Side-chain replacements in an antibody Fv against a spore coat protein U/FanG domain

The target is a bacterial spore coat protein U/FanG domain-containing protein: MVRRFNIGSALLVAGSLFASVATPMAAMASTASSNLSVSASVSPSCTISTSALSFGSYDPVSANTSLALNGTGSVTTTCTNGASATIILDQGSNPSGGSSNAAPLRMMSNGSGNNLSYALYQDSARTTTWGNTAGTGLGVIGSGTSQTNTIYGSIAGGQNVPVGNYSDTVVATISF

The starting Fv, numbered sequentially along each chain (H: for heavy, L: for light, no prefix for the target): VH: EVQLVESGGGLVQPGKSLKLSCEASGFTISDYLMHWVRQAPGRGLESVAYIFENGSFTKYADAVKGRFTVSRDNAKNLLFLQMNILKSEDTAMYYCARFSGGLDYWGQGTMVTVSS VL: DIQMTQSPSSLPASLGDRVTINCQASQDINNLLNWYQQKPGKAPKLLIYYANKLADGVPSRFSGSGSGRDSSFTISSLESEDIGSYYCQQTNRLPVTFGPGTKLEIK

In silico complex, binder last:
């Protein structure tokens, strides 16, 4: 049982003397409120980095007369959670004649006019070329965390090139 | 309420075409990657096709590549799957699904039966 | 494409059992693995995303773990409504791919 206490008034009956007894009234507290709208937006954003692909030694006279030399590198991306993106690889600095963004013909160079053809693939079976167009790139969906994807490389056997060091530079781009 | 409703399934002879539709409501389809998934009777789930939010990228399962085309009409909140040169192995329930980290909303599916 | 496998393919279990389903990818998928439940005659339902995060409204008896190539899904105490098929899915690379499924049956 909840009891309410009310403070009553005291009356004075005598002369000009007044003792004012203020009865405190239990006031219901008045409140007013309004909603504050707070908002933010999150836009798609991606970062990209690579680790080198090194084939090692290519021996067209013995080990690689007919057998391809395979290698791997990687691309690491971090995209905003839910962002759709495509990773593309350009034709390199030494493209062969007839190379295109959709069907790259990549070559490494020794810097002296000699070239060693190689290919970059999206899959370990090396059947899907990694190209420089949306349709030939690798699609990814961001998770907000780092995602690493392997670049599969191959140097076809039987390329009779002079002794030396062969290199190329391929630009990896993430489009979002 | 988020809802996906597939339509356009049915019985069709091999070599013919069908176009499936998926109508989205309760969300704006242009904010999401959309997906077609199929399931042959008594079999597992198979990814068929998917399309980026703006339609800029599409990808297909090997079994349907060159025969199926996914498209979207973001203004009308619609997703489509054009299926050409249908084969008996295309017989399946076809689901439309929304992607957000995973396929978080699915339609009830539309059945496609390819039979002589 | 990334190939997914699941084991076991069929799993009879008793109510109250702890159930574990394994999934393996053909290559590293980081933690980008999802789990789906499909009850007979129904569309699939997302249970777990990013290897170990519960989807909204999913009971806490469901859990997932894993990274790299190997992932697992666990039901801590099997309930009768858990009958159905369970699929893993990788989302590390497009196209996303599903495992072949595990059929869970109550003895």
């Amino acid at each position: 049982m909840v009891r309410r206490f009310n403070i009553g008034s005291a009356l004075l009956v005598a002369g000009s003397l007044f003792a004012s007894v203020a009865t405190p009234m239990a006031a219901m507290a008045s409140t007013a409120s309004s909603n504050l709208s707070v908002s933010a937006s999150v836009s798609p954003s991606c970062t990209i980095s690579t680790s080198a692909l090194s084939f090692g030694s290519y021996d067209p006279v013995s080990a690689n007369t007919s057998l391809a030399l395979n290698g791997t590198g990687s691309v690491t991306t971090t995209c905003t959670n839910g962002a759709s993106a495509t990773i593309i690889l350009d034709q390199g600095s030494n493209p062969s004649g007839g190379s295109s963004n959709a069907a790259p013909l990549r070559m490494m160079s020794n810097g002296s006019g000699n070239n060693l053809s190689y290919a970059l693939y999206q899959d370990s079976a090396r059947t899907t070329t990694w190209g420089n167009t949306a349709g030939t790139g690798l699609g990814v969906i961001g998770s907000g965390t780092s995602q690493t994807n392997t670049i599969y490389g191959s140097i076809a056997g039987g390329q009779n090139v002079p002794v030396g060091n062969y290199s190329d530079t391929v630009v990896a781009t993430i489009s979002f | 309420e988020v809802q996906l409703v597939e339509s356009g399934g049915g019985l069709v002879q091999p070599g013919k075409s069908l176009k499936l539709s998926c109508e989205a409501s309760g969300f704006t389809i242009s904010d999401y990657l959309m997906h077609w998934v199929r399931q042959a009777p008594g079999r597992g789930l198979e990814s068929v096709a998917y399309i980026f939010e703006n339609g800029s990228f599409t990808k297909y399962a090997d079994a349907v590549k060159g025969r199926f085309t996914v498209s979207r009409d973001n203004a009308k909140n619609l997703l489509f799957l054009q299926m050409n040169i249908l084969k008996s192995e295309d017989t399946a329930m076809y689901y439309c699904a929304r992607f957000s980290g995973g396929l978080d909303y699915w339609g009830q599916g539309t059945m496609v039966t390819v039979s002589s | 494409d990334i190939q997914m496998t699941q084991s076991p393919s069929s799993l009879p279990a008793s109510l109250g059992d702890r159930v574990t389903i394994n999934c393996q990818a053909s290559q590293d998928i980081n933690n980008l693995l999802n789990w789906y439940q499909q009850k007979p005659g129904k569309a699939p339902k997302l249970l777990i995303y990013y290897a170990n995060k519960l989807a909204d409204g999913v009971p806490s008896r469901f859990s997932g773990s894993g990274s790299g190539r190997d992932s697992s899904f666990t039901i801590s105490s099997l309930e009768s409504e858990d009958i159905g098929s369970y699929y893993c899915q990788q989302t590390n690379r497009l196209p996303v791919t599903f495992g072949p499924g595990t059929k869970l049956e109550i003895k």

All structures, and all verdicts on whether a replacement helps or harms binding, come from computation rather than measurement.

1. The first variant carries L:N92Q, which lengthens a CDR-L3 side chain by one methylene group while keeping its amide. The starting Fv cannot be placed reliably on the target, so L:N92 has no assignable partners. The replacement is predicted to be neutral, and the variant's placement is just as uncertain. Glutamine offers the same hydrogen-bonding groups as asparagine, which may be why it is tolerated. The parent sequence, meaning the best design so far and the basis of each new variant, remains the starting Fv.

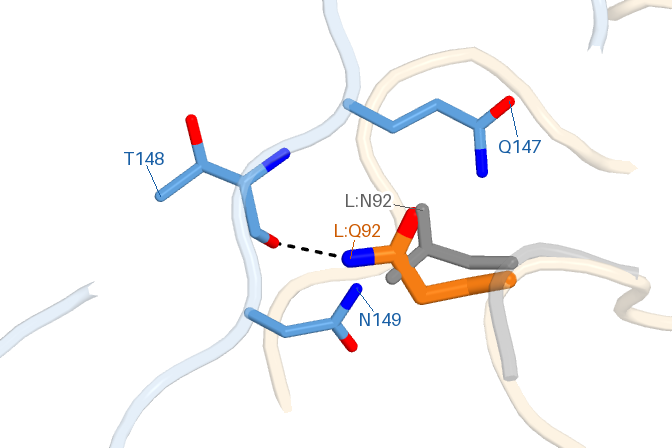
L:N92Q is shown with target residues Q147, T148 and N149, with the old side chain in gray, the new one in orange and the target's residues in blue. In every panel, a dashed line is a polar contact in that particular model; the text goes by what most predictions agree on, which may be fewer bonds.

2. At the same position, still without defined contacts, L:N92K exchanges the short amide for a long, positively charged side chain. This variant is disfavored by the calculation and is set aside. It yields no dependable model of the complex, so the cause is open: the charge, the extra length or the loss of the amide could each contribute.

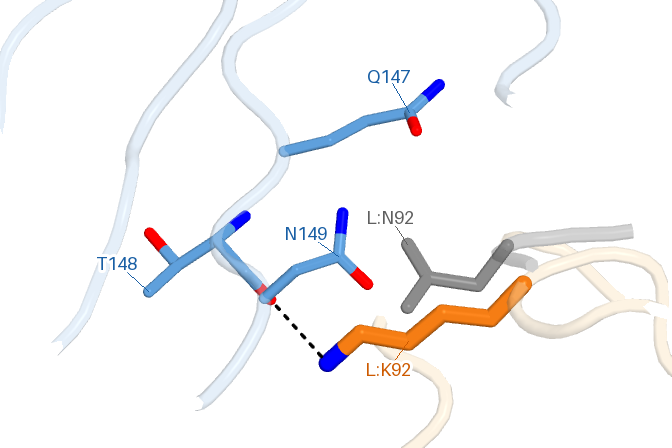
L:N92K is shown beside target residues Q147, T148 and N149.

3. L:N92H puts an imidazole ring in place of the same asparagine, whose partners remain unknown. The variant comes out behind in the prediction, and L:N92 stays. There is again no trustworthy arrangement to inspect. Histidine can both donate and accept hydrogen bonds, so the comparison with glutamine suggests that this position prefers the particular geometry of an amide to polarity in general.

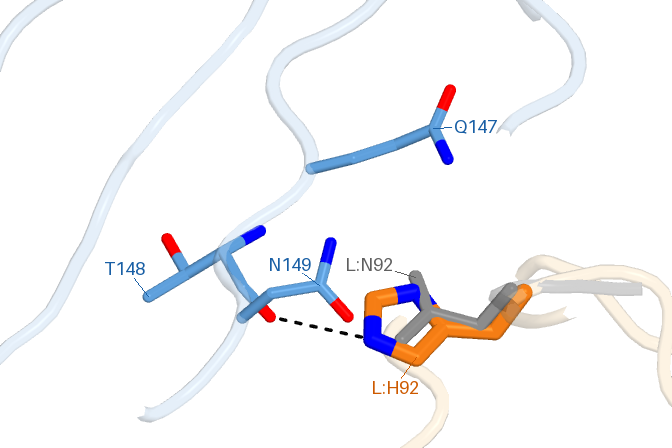
L:N92H appears with target residues Q147, T148 and N149.

4. In CDR-H3, H:F99V trades an aromatic ring for a small, branched aliphatic group. What the ring touches cannot be read from the parent sequence's uncertain model. The replacement is predicted to be deleterious and is dropped. Although the variant supplies no reliable contacts either, both residues are hydrophobic, so the size or flat face of phenylalanine is plausibly what is missed.

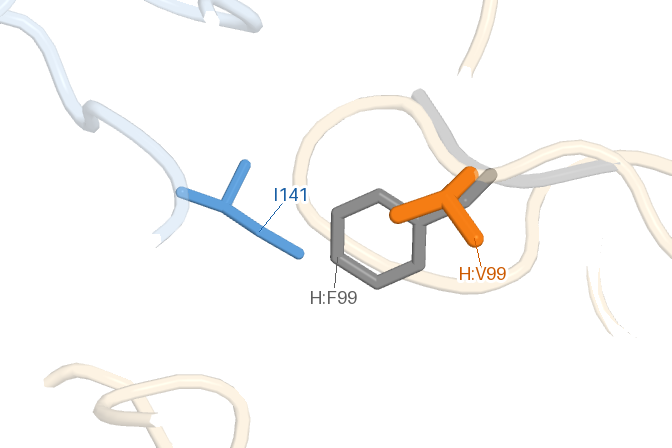
H:F99V is drawn with target residue I141.

5. This variant combines H:E53N, which removes a negative charge from CDR-H2, with L:N92T, which swaps the CDR-L3 amide for a branched, hydroxyl-bearing side chain. Neither original residue has established partners. The modelled interaction gets weaker, and neither replacement is kept. The complex is still poorly defined. A cost for losing the amide would agree with the earlier results at L:N92, but the effects of the two replacements cannot be separated.

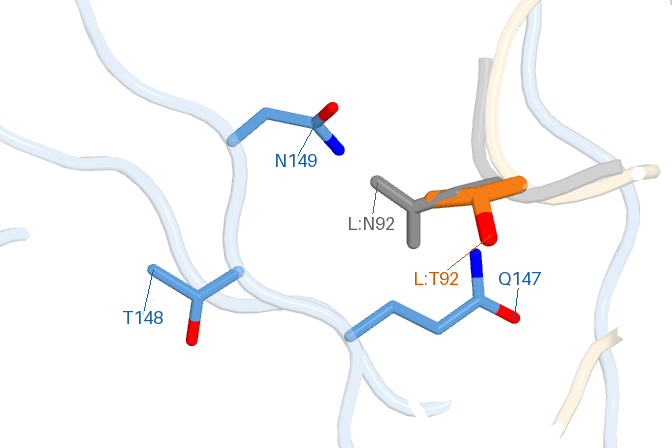
L:N92T is shown with target residues Q147, T148 and N149.

6. L:N31F and L:L32F install adjacent phenylalanines in CDR-L1, replacing a polar and an aliphatic residue whose contacts are undetermined. The calculation disfavors the pair, leaving the parent sequence as it was. No convincing binding mode emerges. Large rings generally help when they have a complementary surface to lie against, and one or both may lack such a surface here.

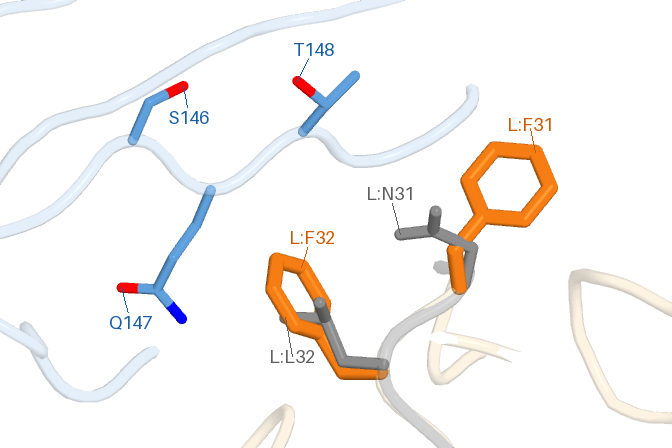
L:N31F and L:L32F are shown with target residues S146, Q147 and T148, with the old binder superimposed on the new pose.

7. In CDR-H2, H:F52W enlarges an aromatic side chain while H:E53T replaces the neighboring acid with a small, uncharged residue. The original side chains cannot be matched to any part of the target. The variant comes out about level in the prediction and is not adopted. Its orientation remains unresolved, so contacts offer no explanation. Both replacements may matter little, or a gain from one may cancel a loss from the other.

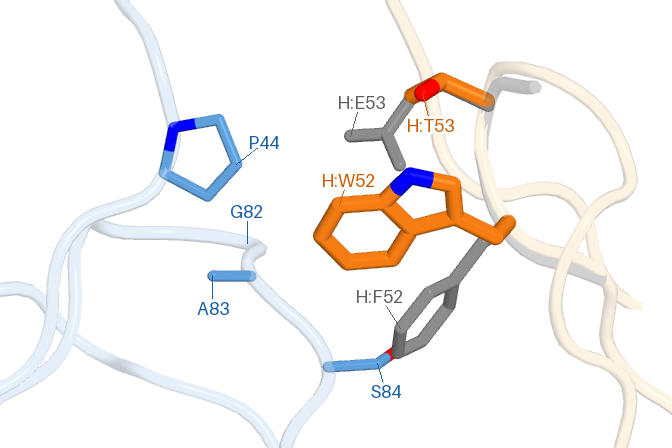
H:F52W and H:E53T appear with target residues P44, G82, A83 and S84, with the old binder overlaid on the new pose.

8. H:E53R, made alone, reverses the charge of that CDR-H2 glutamate, which still has no assignable partner. The modelled interface improves, and this variant becomes the parent sequence. The Fv can now be placed on the target, with H:R53 just grazing N81 and G82. Such light contact does not explain the gain by itself. Arginine's reach and hydrogen-bond donors may suit this polar patch better than a carboxylate does, though removal of the negative charge could also play a part.

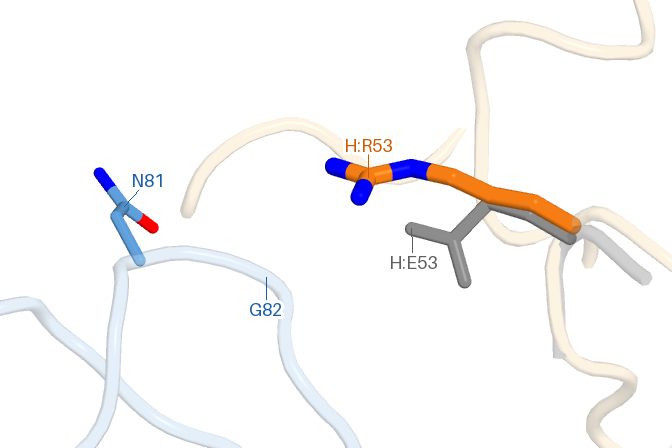
H:E53R is shown with target residues N81 and G82, with the old binder superimposed on the new pose.

9. L:N92T and L:R93L alter adjacent CDR-L3 residues. In the parent sequence, L:N92 hydrogen-bonds to Q147 and N149, while L:R93 lies against L138 and hydrogen-bonds to N149 and the backbone of Q122. The pair is predicted to be strongly deleterious and is discarded. The Fv no longer has a well-defined position. Leucine might preserve some packing but cannot make arginine's side-chain hydrogen bonds, and threonine has less reach than asparagine. Disruption of this polar network is the likely cause, with each replacement's share unknown.

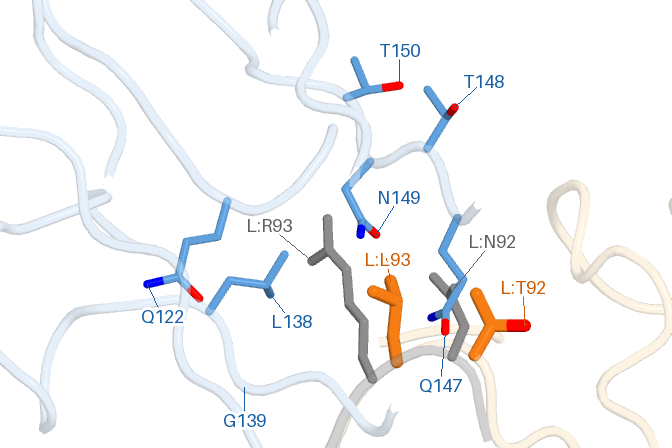
L:N92T and L:R93L are drawn with target residues Q122, L138, G139, Q147, T148, N149 and T150.

10. L:L32I replaces a CDR-L1 leucine that rests against S143 and Q147 with its isomer. The variant comes out ahead in the prediction, and the replacement is carried forward. L:I32 touches the same target residues, while elsewhere L:Y50 gains packing against N81 and H:Y50 loses its contact with I141. Moving the branch point closer to the backbone may change how the Fv sits on the target. Even a conservative replacement is worth inspecting across the whole interface.

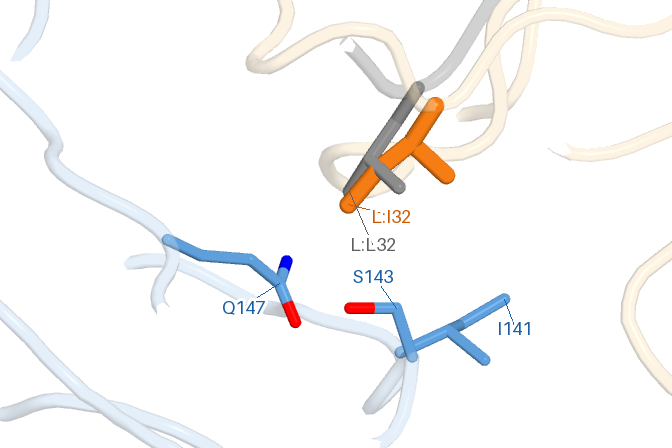
L:L32I is shown with target residues I141, S143 and Q147.

11. Also in CDR-L1, L:N30G removes the side chain of a residue that packs against Q147 and T148 and hydrogen-bonds to the T148 backbone. The modelled interface deteriorates sharply, so L:N30 is retained. With glycine here, the complex can no longer be modelled with confidence. The asparagine probably helps fasten the loop to this target strand, and the extra backbone freedom of glycine may add to the cost of losing it.

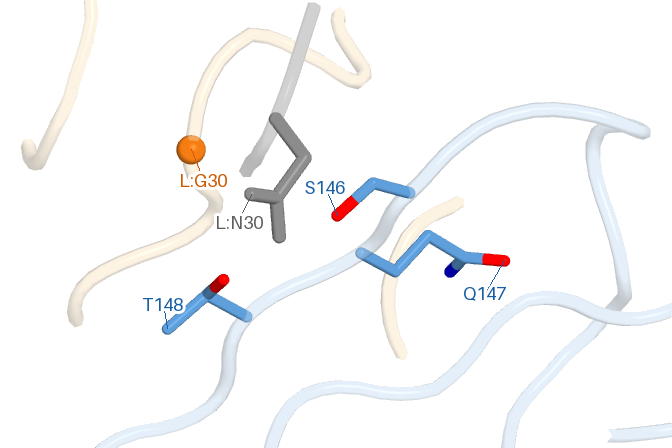
L:N30G appears with target residues S146, Q147 and T148.

12. H:F52G deletes a ring that lies against S84, and L:N92K replaces the asparagine that hydrogen-bonds to Q147 and N149. The modelled interaction gets much weaker, and the parent sequence stands. No reliable placement survives. Lysine at this light-chain position was already disfavored alone in the starting Fv, and losing the ring plausibly adds a packing defect. Because H:F52G is not tested separately, its own cost remains uncertain.

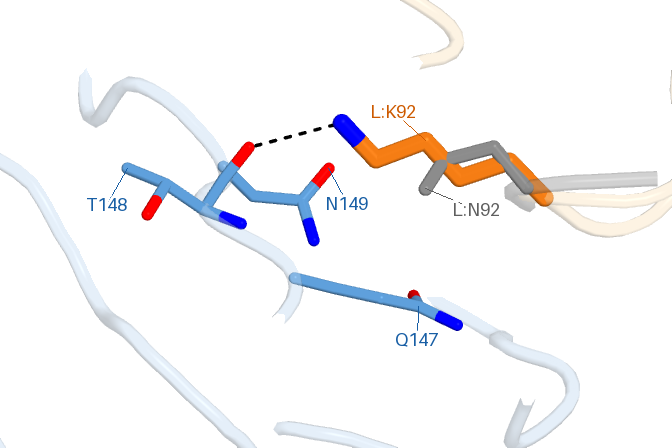
L:N92K is drawn with target residues Q147, T148 and N149.

13. H:L33D in CDR-H1 and H:F57V in CDR-H2 replace hydrophobic residues that only skim the target, at S84 and A134 respectively. The combination is favored by the calculation, and both replacements enter the parent sequence. H:D33 now hydrogen-bonds to S84, whereas H:V57 makes only glancing contact with T86 and A134. In addition, H:Y50 regains its packing against I141 and H:K59 forms a hydrogen bond to the G137 backbone. A carboxylate is a natural partner for serine, and the smaller valine may let CDR-H2 settle closer, but either replacement could account for the gain.

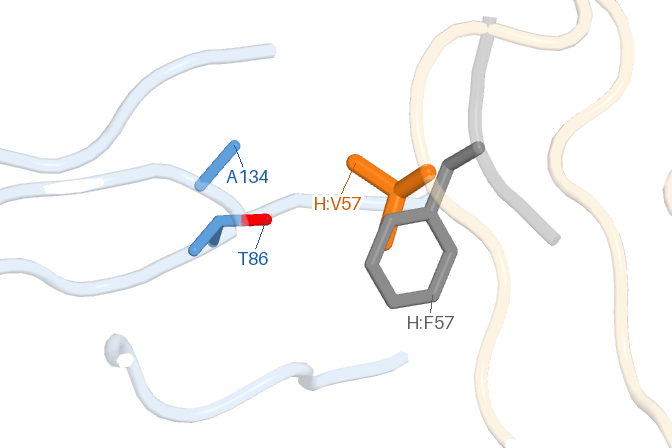
H:F57V is shown with target residues T86 and A134.

14. L:V96L adds a carbon to a CDR-L3 side chain that makes marginal contact with I141. The replacement is predicted to be beneficial and is kept. L:L96 still only brushes I141, so its direct contacts do not explain the result. The contact gained is on the other chain, where H:K59 hydrogen-bonds to the A134 backbone. Leucine may act indirectly, perhaps by adjusting the packing between the two variable domains.

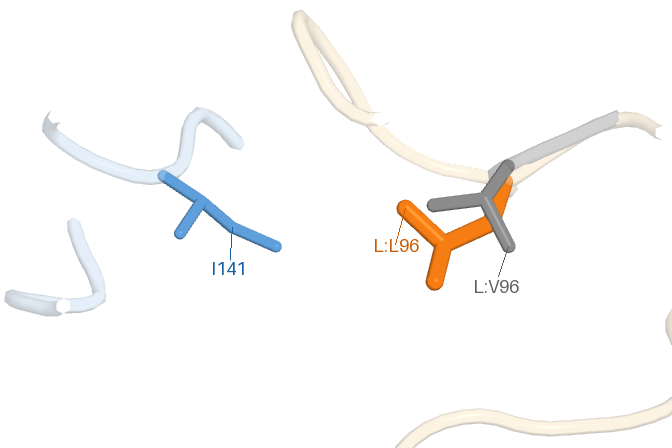
L:V96L appears beside target residue I141.

15. In CDR-H3, H:F99Y adds a hydroxyl to the ring that rests on I141, and H:G101E puts an acidic side chain where glycine has no persistent contact with the target. The modelled interaction gets stronger, and both replacements are carried forward. H:Y99 preserves the packing against I141, consistent with the earlier hint from valine that a ring suits this position. H:E101 both lies against N81 and hydrogen-bonds to it. Pairing a carboxylate with that asparagine is the most visible explanation, although a contribution from the tyrosine cannot be excluded.

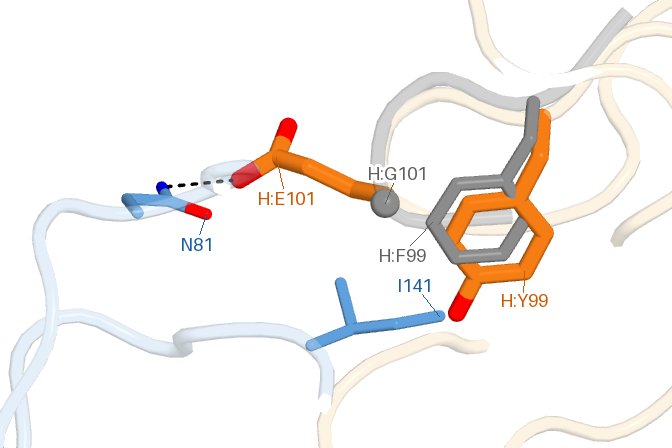
H:F99Y and H:G101E are shown with target residues N81 and I141.

16. H:R53E and H:E101G return two positions to their starting residues. In the current parent sequence, H:R53 hydrogen-bonds to the G82 backbone, and H:E101 packs and hydrogen-bonds with N81. The variant comes out behind in the prediction and is not kept. H:E53 merely grazes S84, H:G101 has no lasting contact, and H:K59 loses a hydrogen bond to the G135 backbone. A carboxylate cannot stand in for arginine as a donor, and glycine has no side chain to offer N81. Both losses probably matter, though this variant does not separate them.

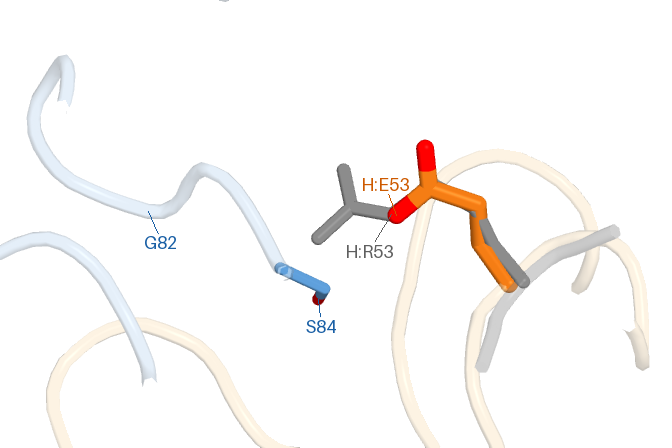
H:R53E is drawn with target residues G82 and S84.

The best design overall is variant 15: VH: EVQLVESGGGLVQPGKSLKLSCEASGFTISDYDMHWVRQAPGRGLESVAYIFRNGSVTKYADAVKGRFTVSRDNAKNLLFLQMNILKSEDTAMYYCARYSEGLDYWGQGTMVTVSS VL: DIQMTQSPSSLPASLGDRVTINCQASQDINNILNWYQQKPGKAPKLLIYYANKLADGVPSRFSGSGSGRDSSFTISSLESEDIGSYYCQQTNRLPLTFGPGTKLEIK

It carries H:L33D, H:E53R, H:F57V, H:F99Y, H:G101E, L:L32I and L:V96L. It comes out far ahead of the starting Fv in the prediction, and its interface is modelled with confidence.

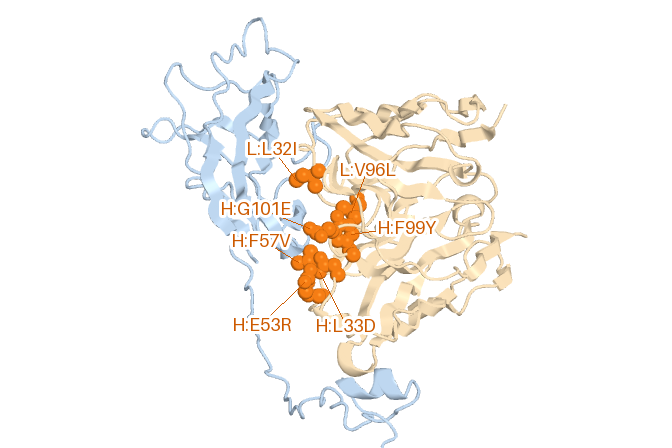
The whole final complex is shown with the target in pale blue, the binder in pale orange and the side chains that differ from the start as orange spheres.

Against this target, the predictions favor hydrogen-bonding side chains arranged around a small hydrophobic contact, where the aromatic H:Y50 and H:Y99 meet I141. Around N81, G82 and S84, the favored heavy chain has acidic acceptors at H:D33 and H:E101, a long donor at H:R53 and a ring at H:F52, with L:Y50 also engaging N81. The target's backbone is a useful partner too: H:K59 hydrogen-bonds to it at A134, G135 and G137, and L:L94 pairs backbone to backbone with G139.

On the light chain, the predictions favor amides at L:N30 and L:N92 facing the strand from Q147 to N149, with L:R93 reaching Q122 and L138. Modest aliphatic adjustments, as at L:I32 and L:L96, are predicted to help even without new contacts of their own. The calculations argue against glycine in place of L:N30, lysine or histidine in place of L:N92, and valine in place of the CDR-H3 ring. With less certainty about the individual residues, they also discourage adjacent phenylalanines in CDR-L1 and combinations that strip away H:F52, L:R93 or the polar partners of N81 and G82.